# Nanobody recognition of a bacterial alanine–tRNA ligase

The target is bacterial alanine–tRNA ligase, the enzyme that attaches alanine to its transfer RNA. The sequence used here may represent a single domain.

Target sequence: MLEGVEAKALRSMVDDFKNQLGSAIIVLGLAEENKVSLIVGVTKDLVSKIRAGDLVKFVAQQVGGKGGGRPDMALAGGTQPQNLESAIVSVKDWLQENL

The site combines a β-strand with neighboring helices and loops, and the binder is a nanobody (VHH).

Starting nanobody: EVQLLESGGGEVQPGGSLRLSCAASGFTFSDSVLSWYRQAPGKQREWVSIINFGGSAYYAESVKGRFTISRDNAKNTLYLQMSSLRAEDTAVYYCARGALYTAKDGRYSYGYWGQGTLVTVKP

Folding the sequences together gives this model.
Amino acid sequence: MLEGVEAKALRSMVDDFKNQLGSAIIVLGLAEENKVSLIVGVTKDLVSKIRAGDLVKFVAQQVGGKGGGRPDMALAGGTQPQNLESAIVSVKDWLQENL
Amino acid sequence: EVQLLESGGGEVQPGGSLRLSCAASGFTFSDSVLSWYRQAPGKQREWVSIINFGGSAYYAESVKGRFTISRDNAKNTLYLQMSSLRAEDTAVYYCARGALYTAKDGRYSYGYWGQGTLVTVKP
């Protein structure tokens, strides 16, 4: 899935992103030739409505993967990068139903 | 219409330096998370470095301290400054845009890879 140093760097990126935007739900997907890495961050003010682990699982299943984490930050891998675009697009509708 | 065009690859001696460039078009560069990957012959493509749209940069352990990612939003160009090059750095280097959705801004970017530029570090 993700290697140790990459996971730490991805967490730092999500923290920087949350600090810059203040109130946000971040879904970051890094597509590779035959795999996907996914990161979801949820700012503190939004975790009571949306858990990062729930959202990352929703996206990950669409790219042939699994994931999880804390309410404010979750990670996933997947094997179907060709599906990443549609998976990310679906996040908007999911958020509208869950916010 | 999204394009990422890498350049600056070539042959170099161990300990040498190269600067890779990635010219981008067809999207709002300043709002993108950008990265470099590399793939050595017969190996899996591996992540090298990533820079977020705010300018924070992150590196794989194998290149930390030797490589520097940067971006020039005025020129829509991503850079990778490589120094202290080693034979193990021989690879095709790819510029990539990550897929991103930000609920607050409603921004959405599709993942995309460039064609790659070859870096060869001679033994």
């Amino acid at each position: 899935m993700l290697e140790g140093v990459e996971a730490k760097a991805l967490r730092s990126m999500v923290d920087d992103f949350k600090n810059q935007l203040g109130s946000a739900i971040i879904v970051l997907g890094l597509a590779e030739e035959n795999k996907v890495s996914l990161i979801v961050g949820v700012t503190k003010d939004l975790v009571s409505k949306i858990r990062a682990g729930d959202l990352v699982k929703f996206v990950a299943q669409q790219v042939g993967g699994k994931g999880g984490g804390r309410p404010d930050m979750a990670l996933a891998g997947g094997t179907q990068p060709q599906n990443l675009e549609s998976a990310i697009v679906s996040v908007k509708d999911w958020l509208q139903e869950n916010l | 219409e999204v394009q990422l065009l890498e350049s600056g690859g070539g042959e170099v001696q161990p300990g040498g330096s190269l600067r890779l460039s990635c010219a981008a078009s067809g999207f709002t560069f300043s709002d993108s998370v950008l990265s470099w990957y590399r793939q050595a012959p017969g190996k899996q493509r591996e992540w090298v470095s990533i820079i977020n749209f705010g300018g924070s940069a992150y590196y794989a352990e194998s290149v930390k301290g030797r490589f520097t990612i940067s971006r020039d939003n005025a020129k829509n160009t991503l850079y990778l400054q490589m120094s202290s090059l080693r034979a193990e750095d021989t690879a095709v280097y790819y510029c990539a845009r990550g897929a991103l959705y930000t609920a607050k801004d409603g921004r959405y970017s599709y993942g995309y890879w460039g064609q790659g530029t070859l870096v060869t570090v001679k033994p």

Numbering is sequential along each chain and follows no antibody scheme. On the target, the largely nonpolar strand runs from I25 to A31. One helical stretch presents M13, D16, F17 and Q20, and another presents E85, I88, V89, V91, K92 and L95. In the starting nanobody, CDR2 faces the first stretch, while CDR3 reaches across the strand to the second.

Each mutant is made from, and compared with, the working design, which is the best variant so far and initially the starting nanobody. All structures and outcomes are predictions from models, and none has been checked by experiment.

## 1. K104→S

The CDR3 mutant K104→S ranks about the same as the working design, which is retained. Lysine and serine alike only graze target S23, suggesting that the long, charged side chain contributes little here. Elsewhere, binder N52 and A103 gain contacts with target D16 and I25, while binder W47 leaves target E6.

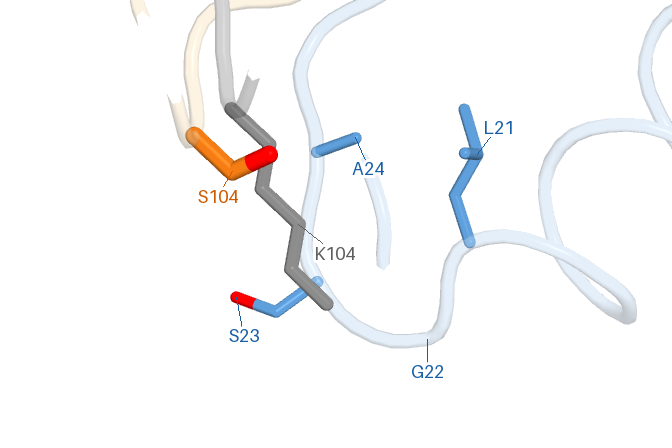
K104→S near target L21, G22, S23 and A24, with the old side chain in gray, the new one in orange and target residues in blue. Each close-up shows one of several predicted models, with close polar atoms joined by dashes; only those that persist from model to model count as bonds in the text.

## 2. Y101→K

Y101→K, also in CDR3, ranks worse and is dropped. The tyrosine rests against target V91 and L95, a nonpolar surface that would probably offer little compensation for burying a charge. The mutant cannot be placed reliably on the target, so the lysine's contacts are unknown.

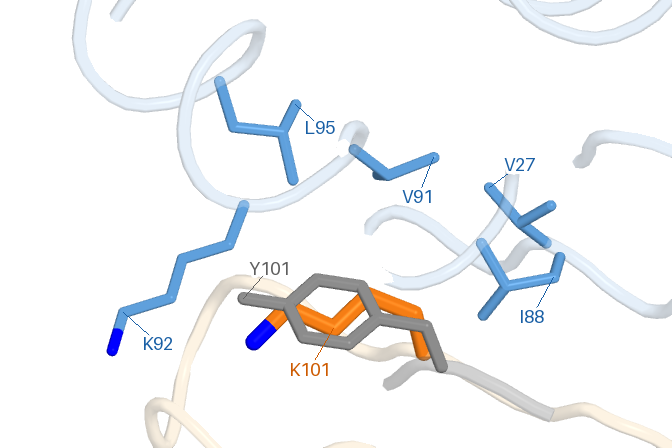
Y101→K with target V27, I88, V91, K92 and L95.

## 3. F53→K

With F53→K in CDR2, the design ranks worse, and phenylalanine stays. Its ring lies against target F17, an aromatic pairing that lysine cannot reproduce. That loss is a plausible cause, although the mutant complex is too uncertain to show what takes its place.

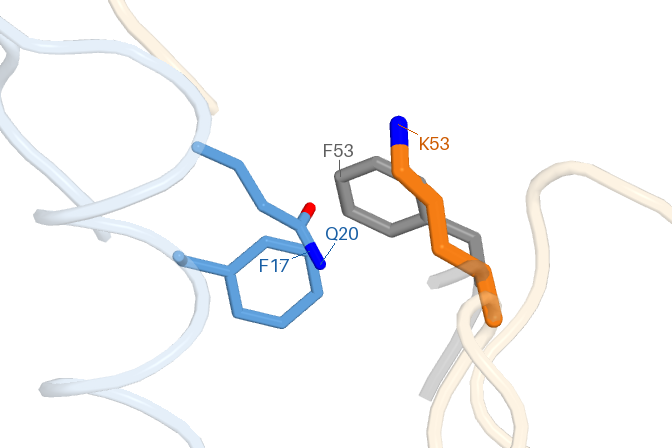
F53→K beside target F17 and Q20.

## 4. N52→V

The CDR2 mutation N52→V leaves the ranking essentially unchanged and is not adopted. Asparagine only brushes target D16, whereas valine sits against both M13 and D16, and binder A103 picks up target I25. The extra contact brings no evident benefit, perhaps because valine suits the methionine but offers nothing to the carboxylate.

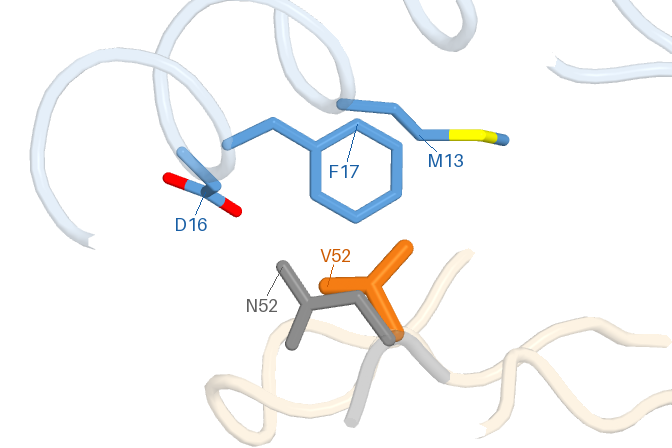
N52→V with target M13, D16 and F17.

## 5. Y110→G

Y110→G in CDR3 ranks better and becomes the working design. The tyrosine leans on target E85, which glycine hardly reaches. Contacts appear elsewhere, however: binder T102 meets target I26, binder A103 meets target I25, and binder N52 hydrogen-bonds to target D16.

Removing the ring, or gaining glycine's backbone freedom, may let CDR3 settle along the target strand. The N52 and A103 contacts also arise in mutant 1 without benefit, which makes the T102 contact the more distinctive change.

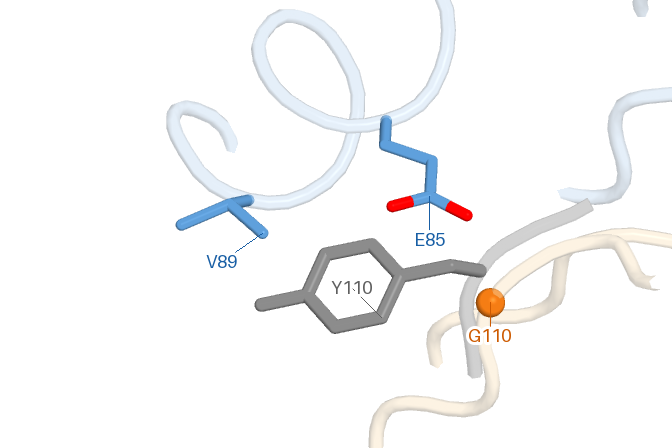
Y110→G near target E85 and V89.

## 6. K104→S

Repeated in the G110 background, K104→S again ranks level with the working design, so lysine remains. Here the lysine lies against target L21 and hydrogen-bonds to its backbone, while serine touches target A24 instead. Binder Y58 gains a hydrogen bond to target D16, but binder E61 approaches the similarly charged target E6. These changes may be minor, or they may cancel.

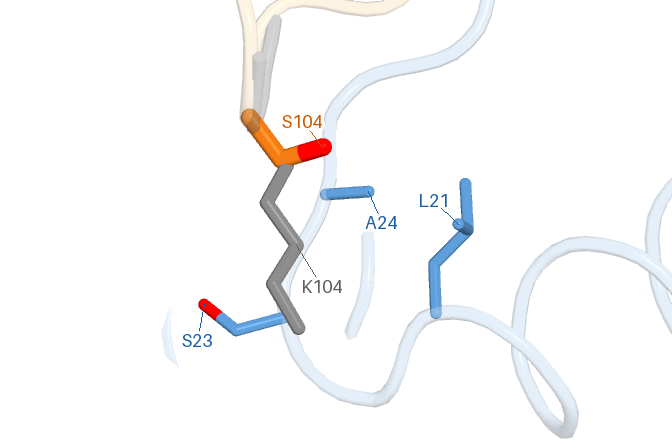
K104→S with target L21, S23 and A24.

## 7. F53→Y

Adding a hydroxyl through F53→Y gives a mutant that ranks worse and is set aside. Phenylalanine contacts target D16, F17 and Q20. Tyrosine keeps the last two and forms a hydrogen bond to Q20, but loses D16. The new bond may not repay the cost of taking the hydroxyl out of water or shifting the ring.

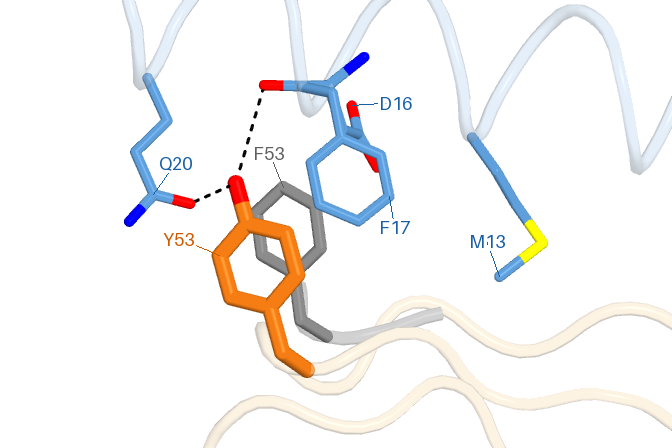
F53→Y among target M13, D16, F17 and Q20.

## 8. K104→F

The K104→F mutant ranks worse and is not kept. Phenylalanine touches target L21 and A24 but cannot donate lysine's hydrogen bond to the L21 backbone. Since serine gives up that bond without penalty, the ring's bulk is the likelier problem. Consistent with a displaced loop, binder T102 loses target L21 and I26, although binder Y101 gains target L95.

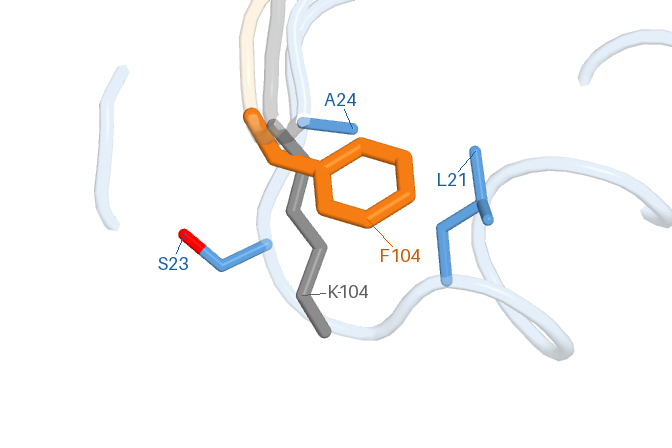
K104→F next to target L21, S23 and A24.

## 9. Y101→G

After Y101→G the design ranks far worse, and tyrosine is retained. In the working design, this residue makes a backbone hydrogen bond with target V27 and lays its ring against target V91 and K92. No dependable arrangement emerges for the glycine mutant. Glycine probably does double harm, removing the packing surface and loosening a segment that pairs with the target strand.

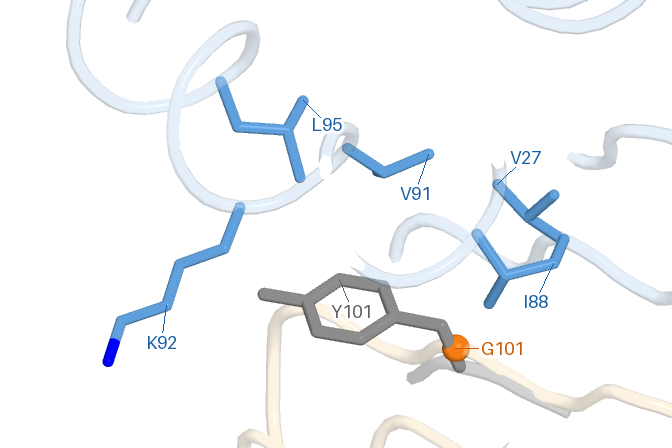
Y101→G with target V27, I88, V91, K92 and L95.

## 10. S56→D

S56→D in CDR2 ranks worse and is discarded. The small, neutral serine is only in marginal contact with target D16 in the working design. Aspartate puts a second negative charge close to that carboxylate, so electrostatic repulsion is the likely explanation.

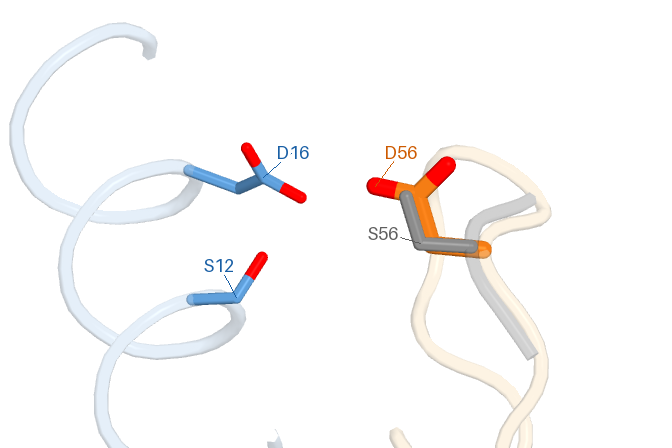
S56→D near target S12 and D16.

## 11. Y101→W

Enlarging the ring with Y101→W makes the design rank worse, so the mutation is not carried forward. Tryptophan preserves the backbone bond to target V27 and adds target I88 and L95 to the V91 and K92 contacts. Its neighbors lose ground, as binder A99 parts from target L84 and binder T102 from target I26. The larger ring seems to gain its contacts at the expense of the loop's overall fit.

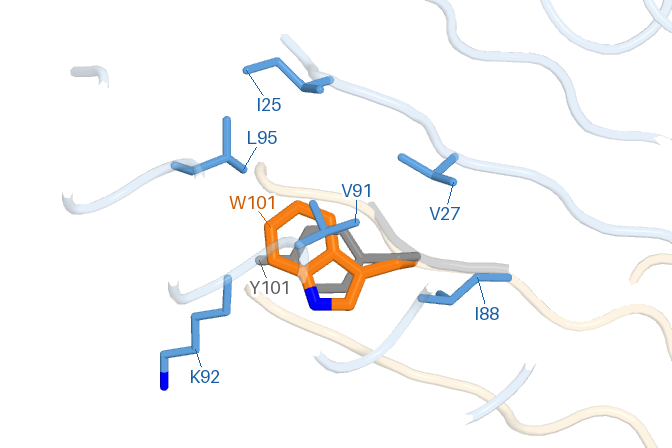
Y101→W among target I25, V27, I88, V91, K92 and L95.

## 12. V33→M

The CDR1 mutant V33→M ranks worse, leaving valine in place. The compact, branched valine fits against target M13, F17 and L28, whereas methionine misses F17. Binder A99 and T102 also lose target L84 and I26, while binder K104 gains target S23. Although both side chains are hydrophobic, the longer one may disturb how CDR3 is seated.

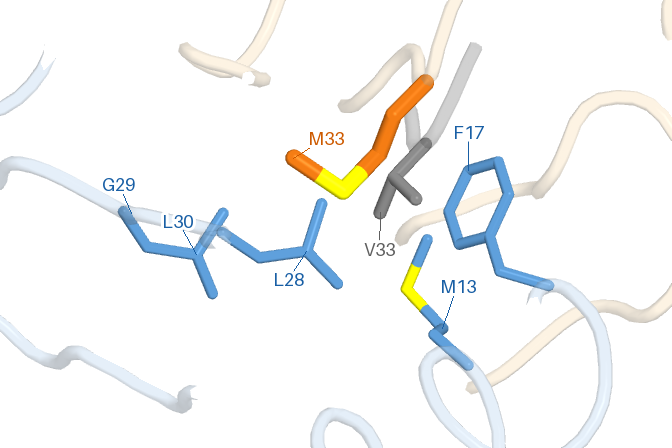
V33→M with target M13, F17, L28, G29 and L30.

## 13. Y108→V

Y108→V in CDR3 makes no appreciable difference to the ranking, and the working design stands. Tyrosine covers target I88 and V89, while valine reaches only V89. Among other shifts, binder Y101 gains target L95, and a hydrogen bond to target D16 passes from binder N52 to Y58. The ring at 108 appears dispensable.

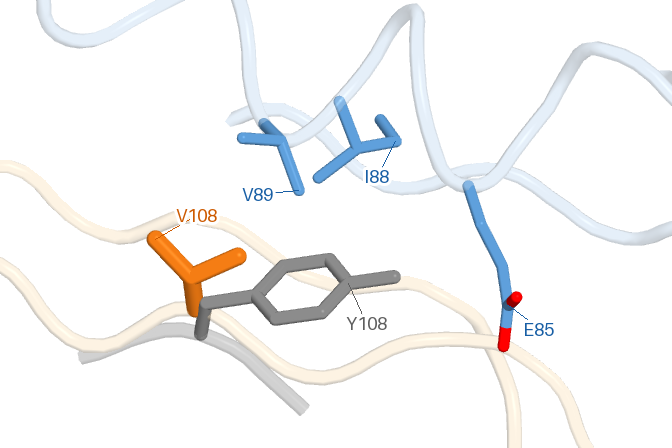
Y108→V beside target E85, I88 and V89.

## 14. Y101→M

The Y101→M mutant ranks worse and is dropped. Methionine keeps the backbone bond to target V27 and the contacts with V91 and K92, and adds I88, so its own contacts do not explain the result. CDR2 gains some contacts too, but binder T102 again loses target I26. A flexible chain may brace the loop less well than tyrosine's flat ring.

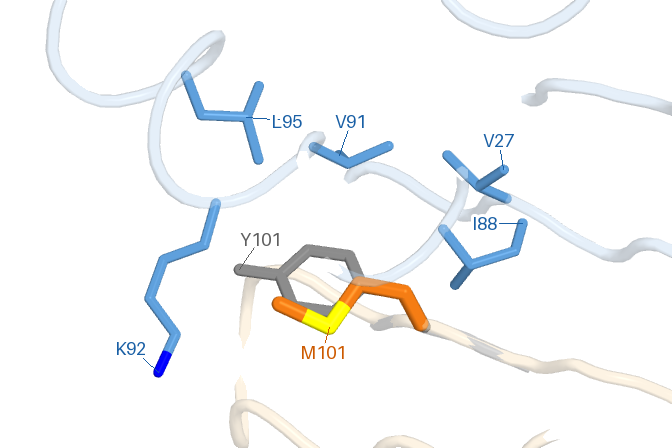
Y101→M with target V27, I88, V91, K92 and L95.

## 15. T102→S

With a methyl group removed by T102→S in CDR3, the design ranks worse, and threonine stays. Threonine nestles against target L21 and I26, whereas serine merely skims target S23 and I25. Binder N52 also loses target M13. The methyl group probably supplies useful nonpolar contact, and threonine's branching may favor the extended backbone needed beside a strand.

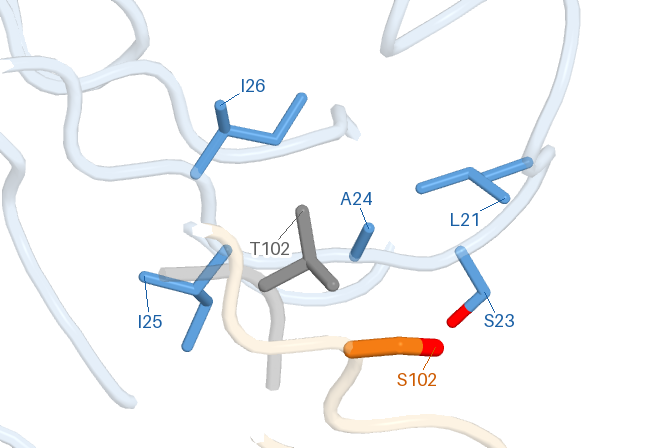
T102→S near target L21, S23, A24, I25 and I26.

## 16. A103→Y

The CDR3 mutant A103→Y ranks far better and becomes the working design, with G110 retained. Alanine already touches target I25 and shares a backbone hydrogen bond with it. Tyrosine preserves both interactions and extends to target L46, L95 and L99. The large gain most likely comes from covering a hydrophobic patch beyond the reach of a methyl group while leaving the strand pairing intact.

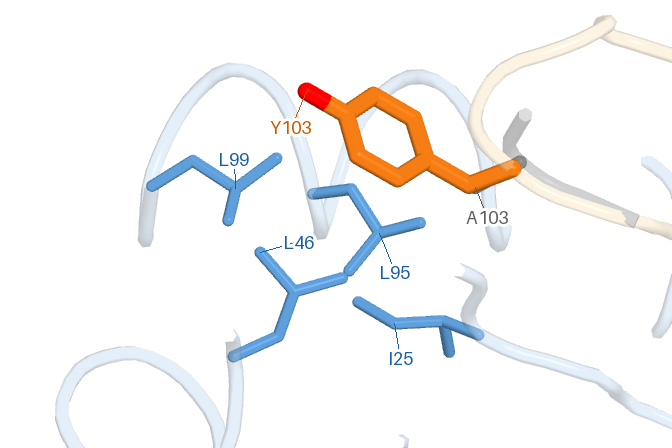
A103→Y with target I25, L46, L95 and L99.

## 17. G98→F

G98→F, at the start of CDR3, ranks better and joins Y103 and G110 in the working design. Glycine scarcely meets target G29 and L30, while phenylalanine packs against L10, L28, G29 and L30, apparently filling a vacant nonpolar space.

Nearby binder residues adjust, which may also contribute. Y37 exchanges target E32 for contact with L30 and a hydrogen bond to E6. Binder W47 trades target G4 for A9, and binder I50 gives up target L30.

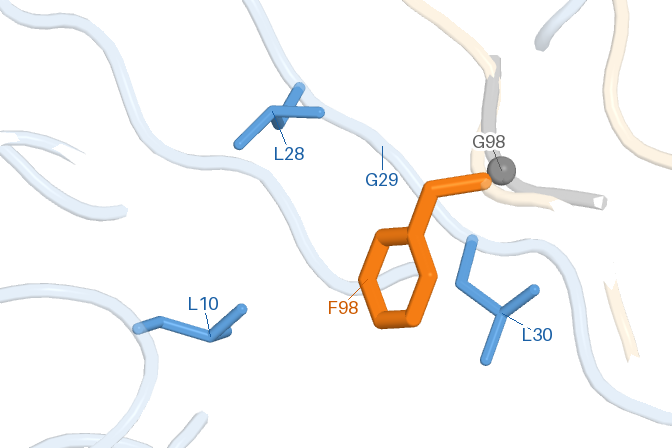
G98→F with target L10, L28, G29 and L30.

## 18. Y103→W

Y103→W ranks on a par with the working design, which keeps its tyrosine. Tryptophan makes the same backbone bond and covers the same target residues, I25, L46, L95 and L99, while binder A99 adds contact with target G29. This patch seems to accept either large aromatic ring, with no particular need for the tyrosine hydroxyl.

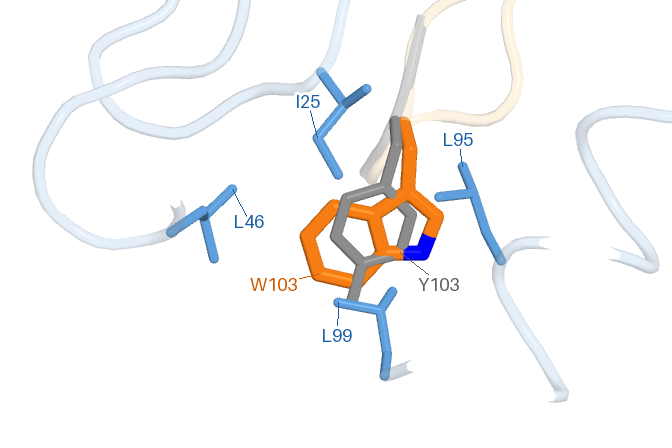
Y103→W among target I25, L46, L95 and L99.

## 19. Y108→L

The ranking holds about steady with Y108→L, and the mutation is not adopted. Leucine retains contact with target V89 but loses tyrosine's contact with I88 and its hydrogen bond to E85. Together with the valine mutant, this suggests that neither lost interaction contributes much.

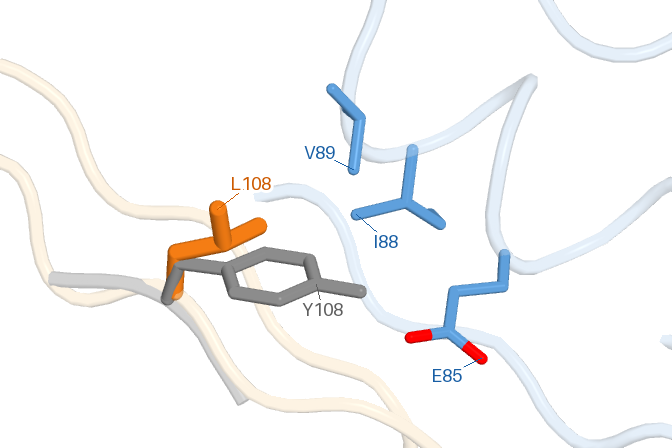
Y108→L beside target E85, I88 and V89.

## The final design

The best design overall is mutant 17, which carries G98→F/A103→Y/Y110→G. It ranks far better than the starting nanobody, and its interface is predicted with confidence.

Final nanobody: EVQLLESGGGEVQPGGSLRLSCAASGFTFSDSVLSWYRQAPGKQREWVSIINFGGSAYYAESVKGRFTISRDNAKNTLYLQMSSLRAEDTAVYYCARFALYTYKDGRYSGGYWGQGTLVTVKP

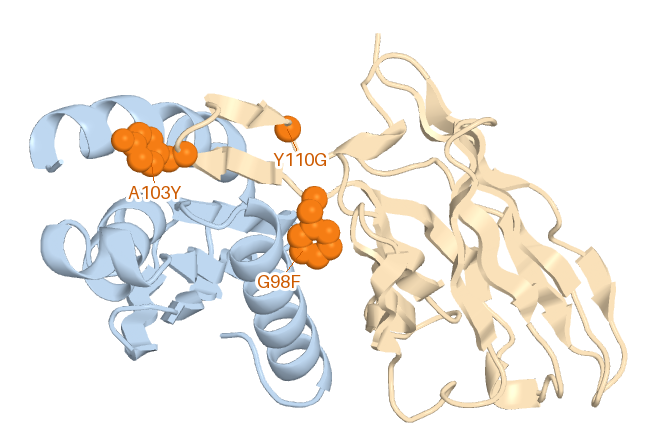
The final complex, with the target in pale blue, the binder in pale orange and the changes G98→F/A103→Y/Y110→G as orange spheres.

## What the target asks of a binder

The predictions favor a CDR3 that runs along the target strand, with backbone hydrogen bonds from binder positions 99, 101 and 103 to target G29, V27 and I25. From this scaffold, aromatic side chains cover nonpolar patches: phenylalanine at 98 against target L10, L28 and L30, and tyrosine or tryptophan at 103 against target I25, L46, L95 and L99.

Between them, fit appears to matter more than size. At binder position 101, tyrosine outranks lysine, glycine, tryptophan and methionine. Position 102 favors threonine over serine, and its contact with target I26 disappears in several mutants that rank worse, an association that does not prove a cause. Further along the loop, 104 accepts lysine or serine, 108 accepts tyrosine, valine or leucine, and 110 favors glycine over tyrosine.

Against the target helix bearing M13, D16 and F17, the models favor compact valine at binder position 33, phenylalanine at 53 and neutral serine at 56. Binder Y58 and L100, with framework residues Y37, W47 and W113, also line the interface, although no mutant probes their preferences.

The changes to avoid, according to these predictions, are an acidic residue facing target D16, lysine in place of the rings at binder 53 and 101, an added hydroxyl at 53, and bulkier replacements at 33, 101 or 104. Added bulk is expected to help binding where it reaches uncovered hydrophobic surface and leaves CDR3 seated on the strand.